Student: The target is a polymer-forming cytoskeletal protein from Motilimonas. Its sequence is: MFKKIKEEDGLTYISENCAITGDLNLKGEVIINGTVEGTLTCDGNVTIGRNGNLIGVLRATEVFVSGKIDGETHCEILNVENKGEVNGELFSNDIRIDRGGQFFGVRKQKIDDKKVLDFDKKSDDKKQDPVQEAISEAKKVAKK

The starting design is a 69-residue minibinder: SKEYAYLKEQFLKAVRLIKFIIYARREGASKRIIENLLDILYYRLERLKRAGFAPVYELYPFYYGLKNA

Where on the target does it sit?

Tutor: Its three helices cover a site made of the target's strands and adjoining loops, together with a helix near the target's C-terminus. All the structures and the effects of every swap come from computer predictions, not from measurements.

Student: What does valine in place of the binder's Lys8 do?

Tutor: It scores level with the starting design, which remains our baseline, the best design so far. In helix 1, lysine rests against target Pro130 and Val131. The shorter valine reaches only Val131, so the proline contact seems dispensable here.

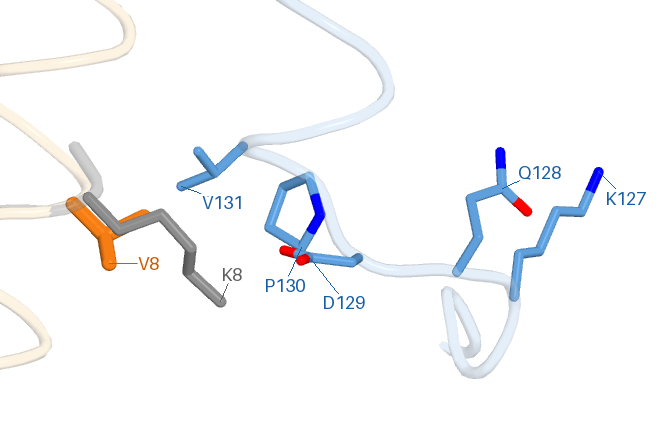
Valine in place of Lys8 near target Pro130 and Val131, with the old side chain gray, the new one orange and target residues blue. These views use one predicted model apiece and draw its polar contacts as dashes; the text goes by what most predictions agree on, which may be fewer bonds.

Student: And lysine in place of Tyr43, in helix 2?

Tutor: The calculation strongly favors it, and this mutant becomes the baseline. Tyrosine lies against target Glu81 and Asn82 and hydrogen-bonds to the Asn82 backbone. Lysine stays against Glu81 and bonds to target Ser66. A flexible, positive side chain probably suits this polar, acidic spot, even with the target's Arg50 nearby.

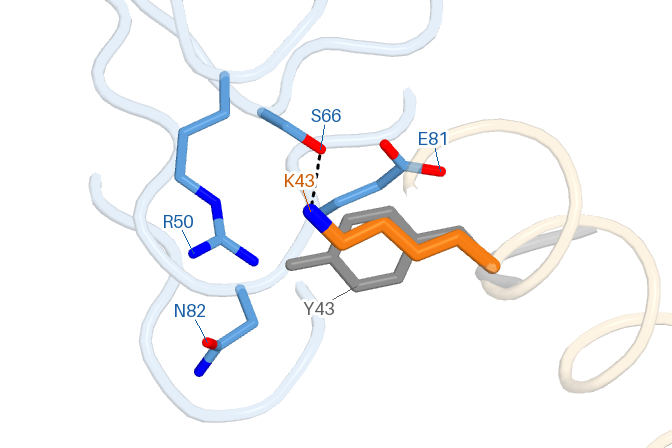
Lysine in place of Tyr43, with target Arg50, Ser66, Glu81 and Asn82.

Student: What about glutamine in place of its neighbor, Arg44?

Tutor: That mutant scores far below the baseline. Arginine forms a salt bridge with target Glu29 and a hydrogen bond with target Thr47. Glutamine, shorter and uncharged, only grazes Glu29.

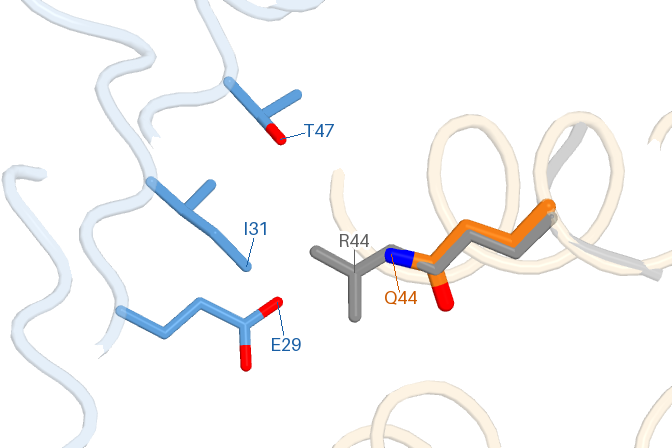
Glutamine in place of Arg44, with target Glu29, Ile31 and Thr47.

Student: Suppose the binder has lysine in place of Arg47 and glutamate in place of Phe62.

Tutor: It is much less likely to bind, by the model, which finds no reliable placement for it. In the baseline, Arg47 lies on target Phe64 and pairs with Glu81, while Phe62 in helix 3 covers target Ala138, Lys139 and Ala142. A charge on that largely nonpolar patch could be costly, but neither swap can be blamed alone.

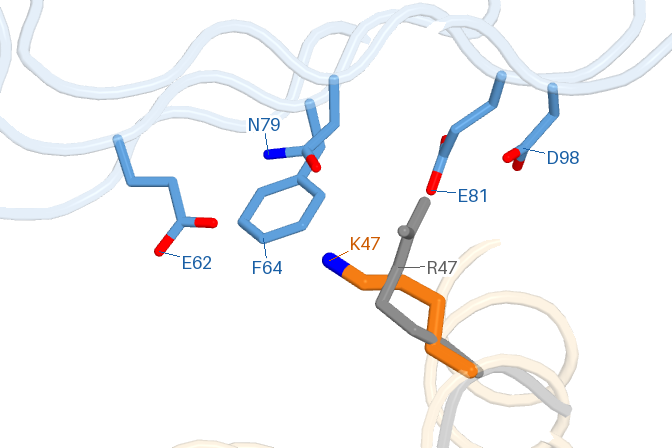
Lysine in place of Arg47, laid onto the earlier design's pose, near target Phe64, Glu81 and Asp98.

Student: How does lysine in place of Leu12 fare?

Tutor: It is predicted to be harmless but no help, so the baseline stands. Leucine in helix 1 sits against target Pro130, which lysine only brushes. Meanwhile binder Phe11 gains contact with target Ala134, perhaps making up the difference.

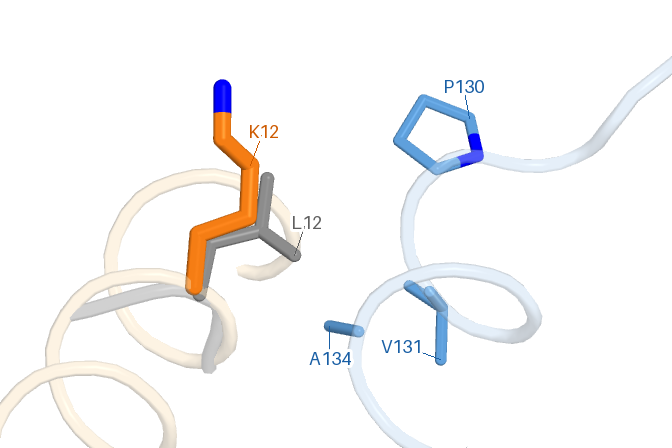
Lysine in place of Leu12, with target Pro130, Val131 and Ala134.

Student: And leucine in place of Arg44?

Tutor: The calculation strongly disfavors it. The complex is too uncertain for its contacts to be read, but a leucine side chain cannot supply arginine's polar bonds to target Glu29 and Thr47.

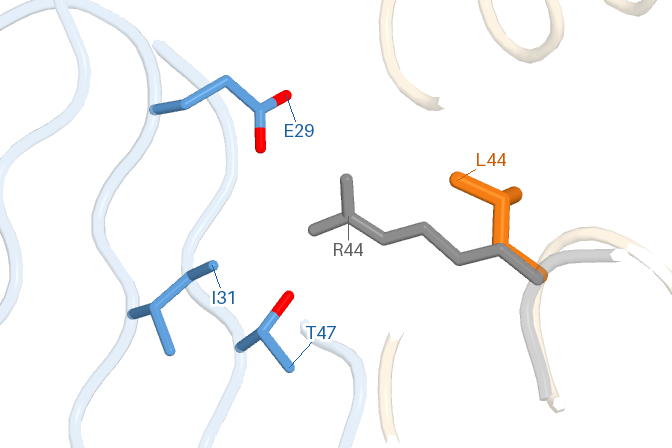
Leucine in place of Arg44, with target Glu29, Ile31 and Thr47.

Student: What about phenylalanine in place of Lys13, with threonine in place of Arg16?

Tutor: This mutant scores above the baseline, and both helix 1 swaps carry forward. Lysine touches target Glu29, whereas phenylalanine also reaches Ile31. Threonine gives up arginine's salt bridge to Glu29 and just skims target Leu11. Binder Ile40 now meets Ile31 too, and binder Arg44 trades its Glu29 bridge for contact with target Phe64. Better nonpolar packing on the strands may explain the gain, though the credit belongs to the pair.

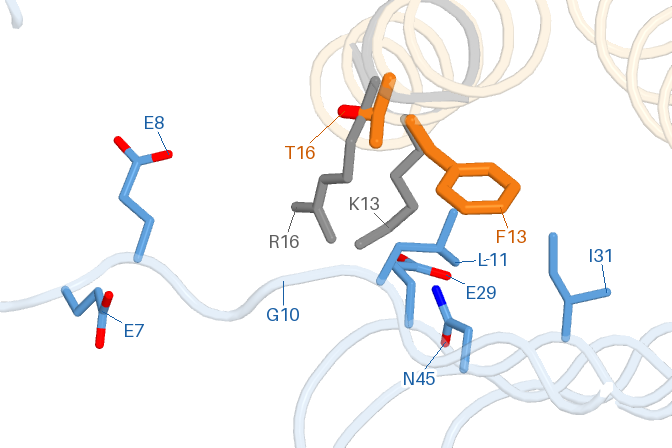
Phenylalanine in place of Lys13 and threonine in place of Arg16, near target Leu11, Glu29 and Ile31.

Student: On that baseline, what does methionine in place of Arg44 do?

Tutor: It is expected to hurt badly, and the model cannot settle on a pose. Arginine here bonds to target Thr47 and leans on Phe64. Its Glu29 bridge is already gone, so that cannot be its whole value. Taken with glutamine and leucine, this suggests a need for both long reach and a polar tip.

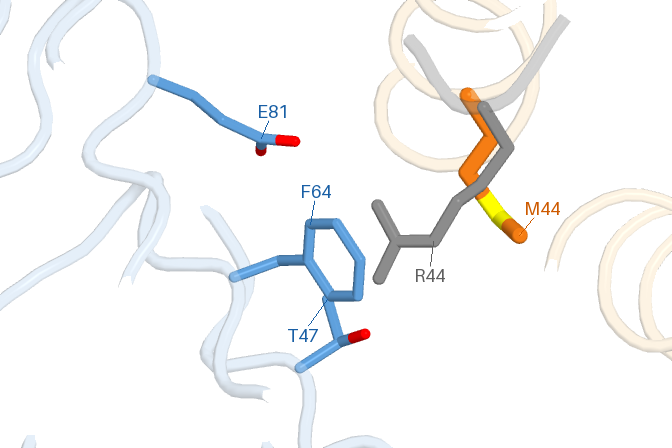
Methionine in place of Arg44, with target Thr47, Phe64 and Glu81.

Student: And arginine in place of the binder's Glu9?

Tutor: The calculation is indifferent, and the baseline stays. Neither side chain holds a lasting contact with the target, which fits this helix 1 position tolerating a charge reversal.

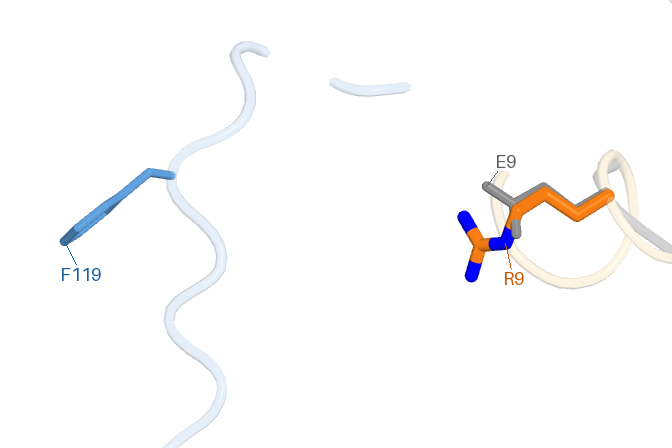
Arginine in place of Glu9, with target Phe119.

Student: What happens with isoleucine in place of Phe53?

Tutor: It scores below the baseline. This loop phenylalanine lightly touches target Val131, while isoleucine has no steady partner, and binder Arg26 loses its bond to the backbone of target Lys144. The ring may help position the binder's helices, but the contacts give little to go on.

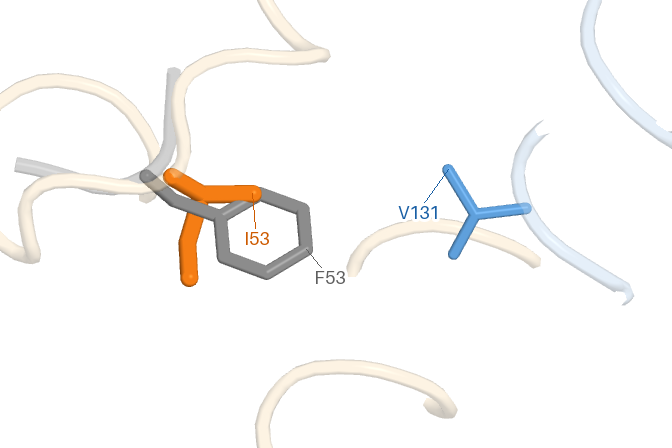
Isoleucine in place of Phe53, with target Val131.

Student: How about isoleucine in place of Asn36, in helix 2?

Tutor: That is predicted to be very harmful. Asparagine hydrogen-bonds to target Glu16 and Asn51, whereas isoleucine merely rests against target Asn33. Losing those bonds is the likely cost on this baseline.

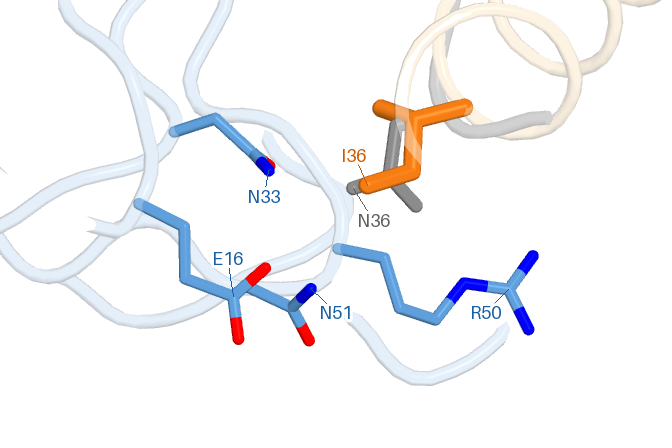
Isoleucine in place of Asn36, with target Glu16, Asn33 and Asn51.

Student: And aspartate in place of the binder's Ile33?

Tutor: This mutant is more likely to bind, by the model, and becomes the baseline. Isoleucine, early in helix 2, simply touches target Glu16. Aspartate sits against target Tyr13 and hydrogen-bonds to it and to the Glu16 backbone. Binder Arg32 also gains a salt bridge to Glu16, although Asn36 loses its bond there. The new polar contacts apparently outweigh having the two acids close together.

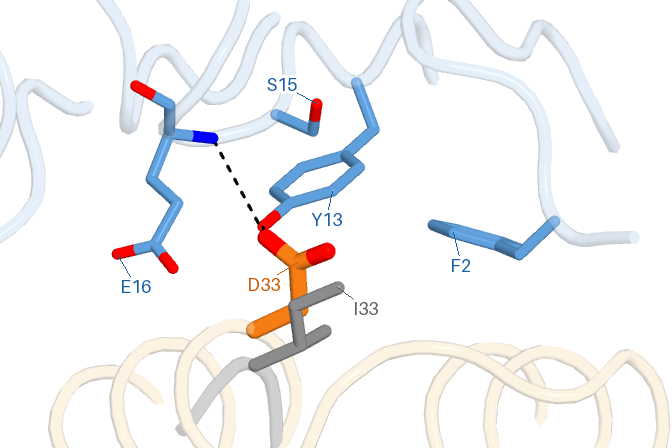
Aspartate in place of Ile33, with target Tyr13, Ser15 and Glu16.

Student: What does alanine in place of Ser1 do?

Tutor: The calculation disfavors it, so serine stays. Neither residue at the binder's N-terminus keeps hold of the target, and the contacts do not explain the drop.

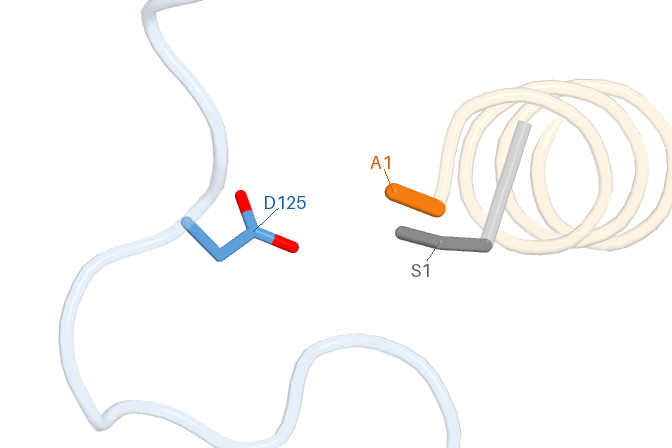
Alanine in place of Ser1, with target Asp125.

Student: And leucine in place of Gly28?

Tutor: It is expected to hurt. Glycine, in the loop between helices 1 and 2, grazes target Phe2. Leucine finds no lasting contact, and binder Lys8 loses touch with target Val131. Glycine allows backbone angles that leucine resists, so the turn may be strained.

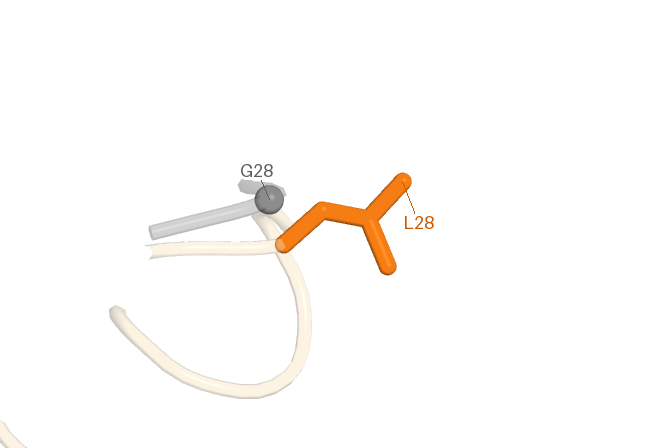
Leucine in place of Gly28, with no target residue near enough to draw.

Student: What about serine in place of Lys43?

Tutor: That mutant scores below the baseline. Lysine here lies along target Glu81 and bonds to Ser66 and the Asn82 backbone. Serine bonds only to Glu81 and seems too short to span the site. Like tyrosine, it lacks the Ser66 bond and the positive charge.

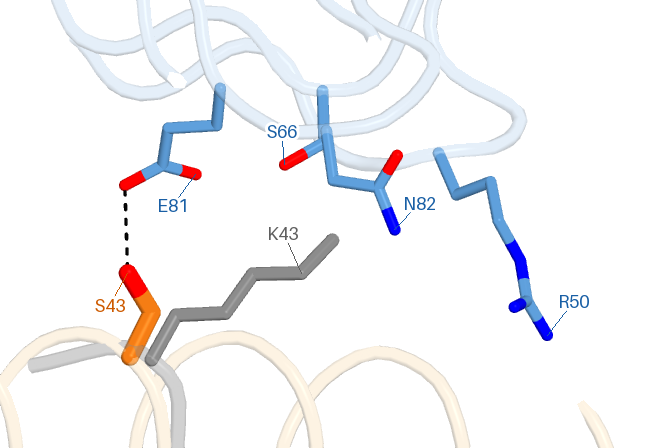
Serine in place of Lys43, with target Ser66, Glu81 and Asn82.

Student: Suppose we have histidine in place of Ser1 and tryptophan in place of Lys19.

Tutor: The pair is strongly disfavored by the calculation. Position 1 still has no steady contact. Lys19 in helix 1 lies against target Glu137 and Val141 and forms a salt bridge with the glutamate. Tryptophan keeps only Val141, and binder Phe62 loses target Ala142. The missing bridge is a plausible cause, but alanine at position 1 also scores lower, so histidine may contribute.

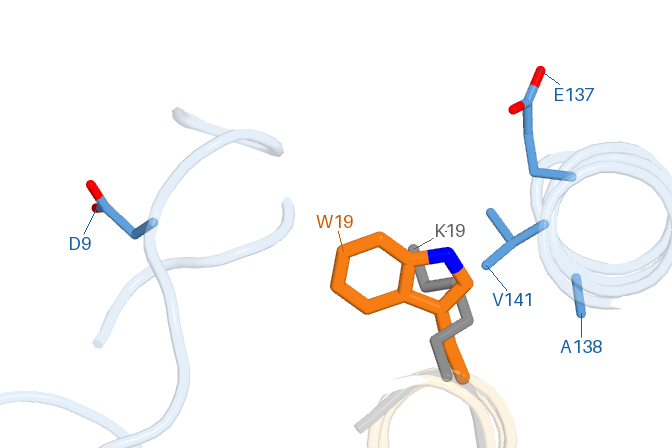
Tryptophan in place of Lys19, with target Glu137, Ala138 and Val141.

Student: How about methionine in place of Tyr6, with tryptophan in place of Phe13?

Tutor: That mutant is far less likely to bind, by the model. Tyr6 in helix 1 touches and hydrogen-bonds to target Glu62, and methionine does neither. Tryptophan keeps target Glu29 and Ile31 and adds Leu11. The cost could come from the lost bond, the bulkier ring or both.

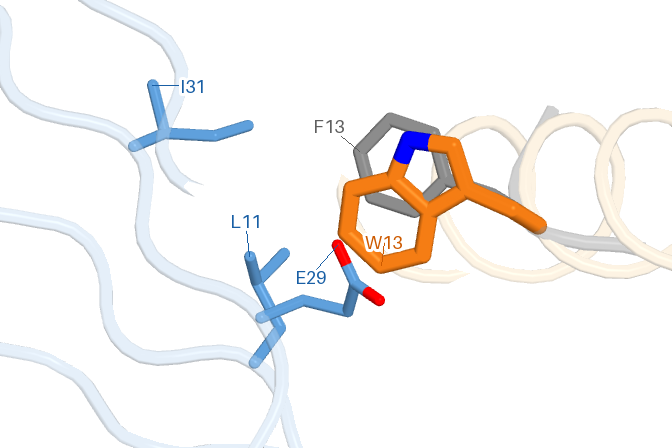
Tryptophan in place of Phe13, with target Leu11, Glu29 and Ile31.

Student: And lysine in place of Tyr23, with isoleucine in place of Asn36?

Tutor: Together they score about even with the baseline, and neither is kept. Tyr23 in helix 1 rests on target Phe2 and Lys6 and bonds to the latter, while lysine forms salt bridges with target Glu8 and Asp9. Isoleucine loses the bond to target Asn51 but touches the target's Asn33 and Arg50. The new bridges may offset its cost, or it may cost less now that binder Asp33 is present and Asn36 no longer bonds to Glu16.

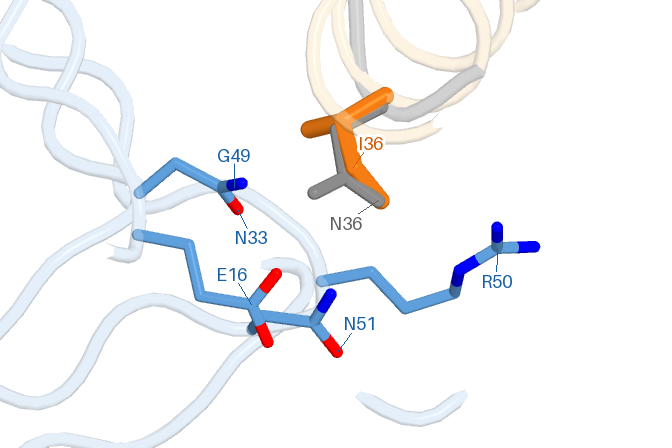
Isoleucine in place of Asn36, with target Asn33, Arg50 and Asn51.

Student: What does methionine in place of Phe62 do?

Tutor: It is predicted to be harmless, with no gain, so phenylalanine stays. Methionine still covers target Ala138 and Lys139 but misses Ala142, and binder Glu58 gains a salt bridge to Lys139. Another sizable nonpolar side chain seems adequate here.

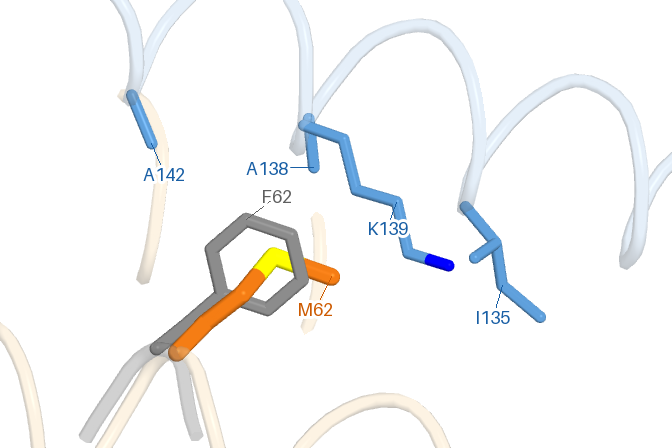
Methionine in place of Phe62, with target Ala138, Lys139 and Ala142.

Student: Which design comes out best overall?

Tutor: The one carrying Phe13, Thr16, Asp33 and Lys43. It scores far above the start, and its interface is predicted with confidence. Its sequence is: SKEYAYLKEQFLFAVTLIKFIIYARREGASKRDIENLLDILYKRLERLKRAGFAPVYELYPFYYGLKNA

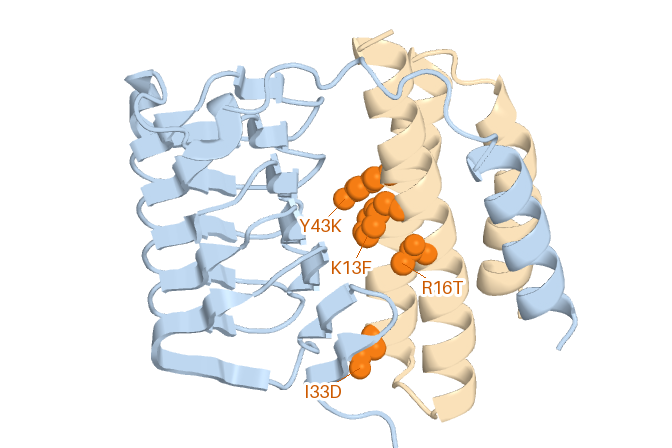
The whole final complex, with the target pale blue, the binder pale orange and the side chains that differ from the start as orange spheres.

Student: So what does this target want from a binder?

Tutor: Along binder helix 2, the predictions favor polar side chains that reach specific partners: Asp33 for target Tyr13 and the Glu16 backbone, Lys43 for target Ser66, Glu81 and Asn82, and Arg44 for target Thr47 and Phe64. Asn36, facing target Asn51, is the safer choice at its position, since isoleucine is tolerated only in one combination.

On helix 1, they favor Phe13 over target Ile31, together with a small Thr16. Against the target's helix, they accept phenylalanine or methionine at binder position 62. They also support keeping binder Tyr6, Lys19 and Arg47 opposite the target's acids, though that evidence comes only from paired swaps.

They argue against shortening Lys43 to serine or giving position 44 a shorter or nonpolar side chain. Binder positions 8, 9 and 12 tolerate the swaps tried, but having little contact does not make a position free: the predictions favor leaving Ser1, Gly28 and Phe53 as they are.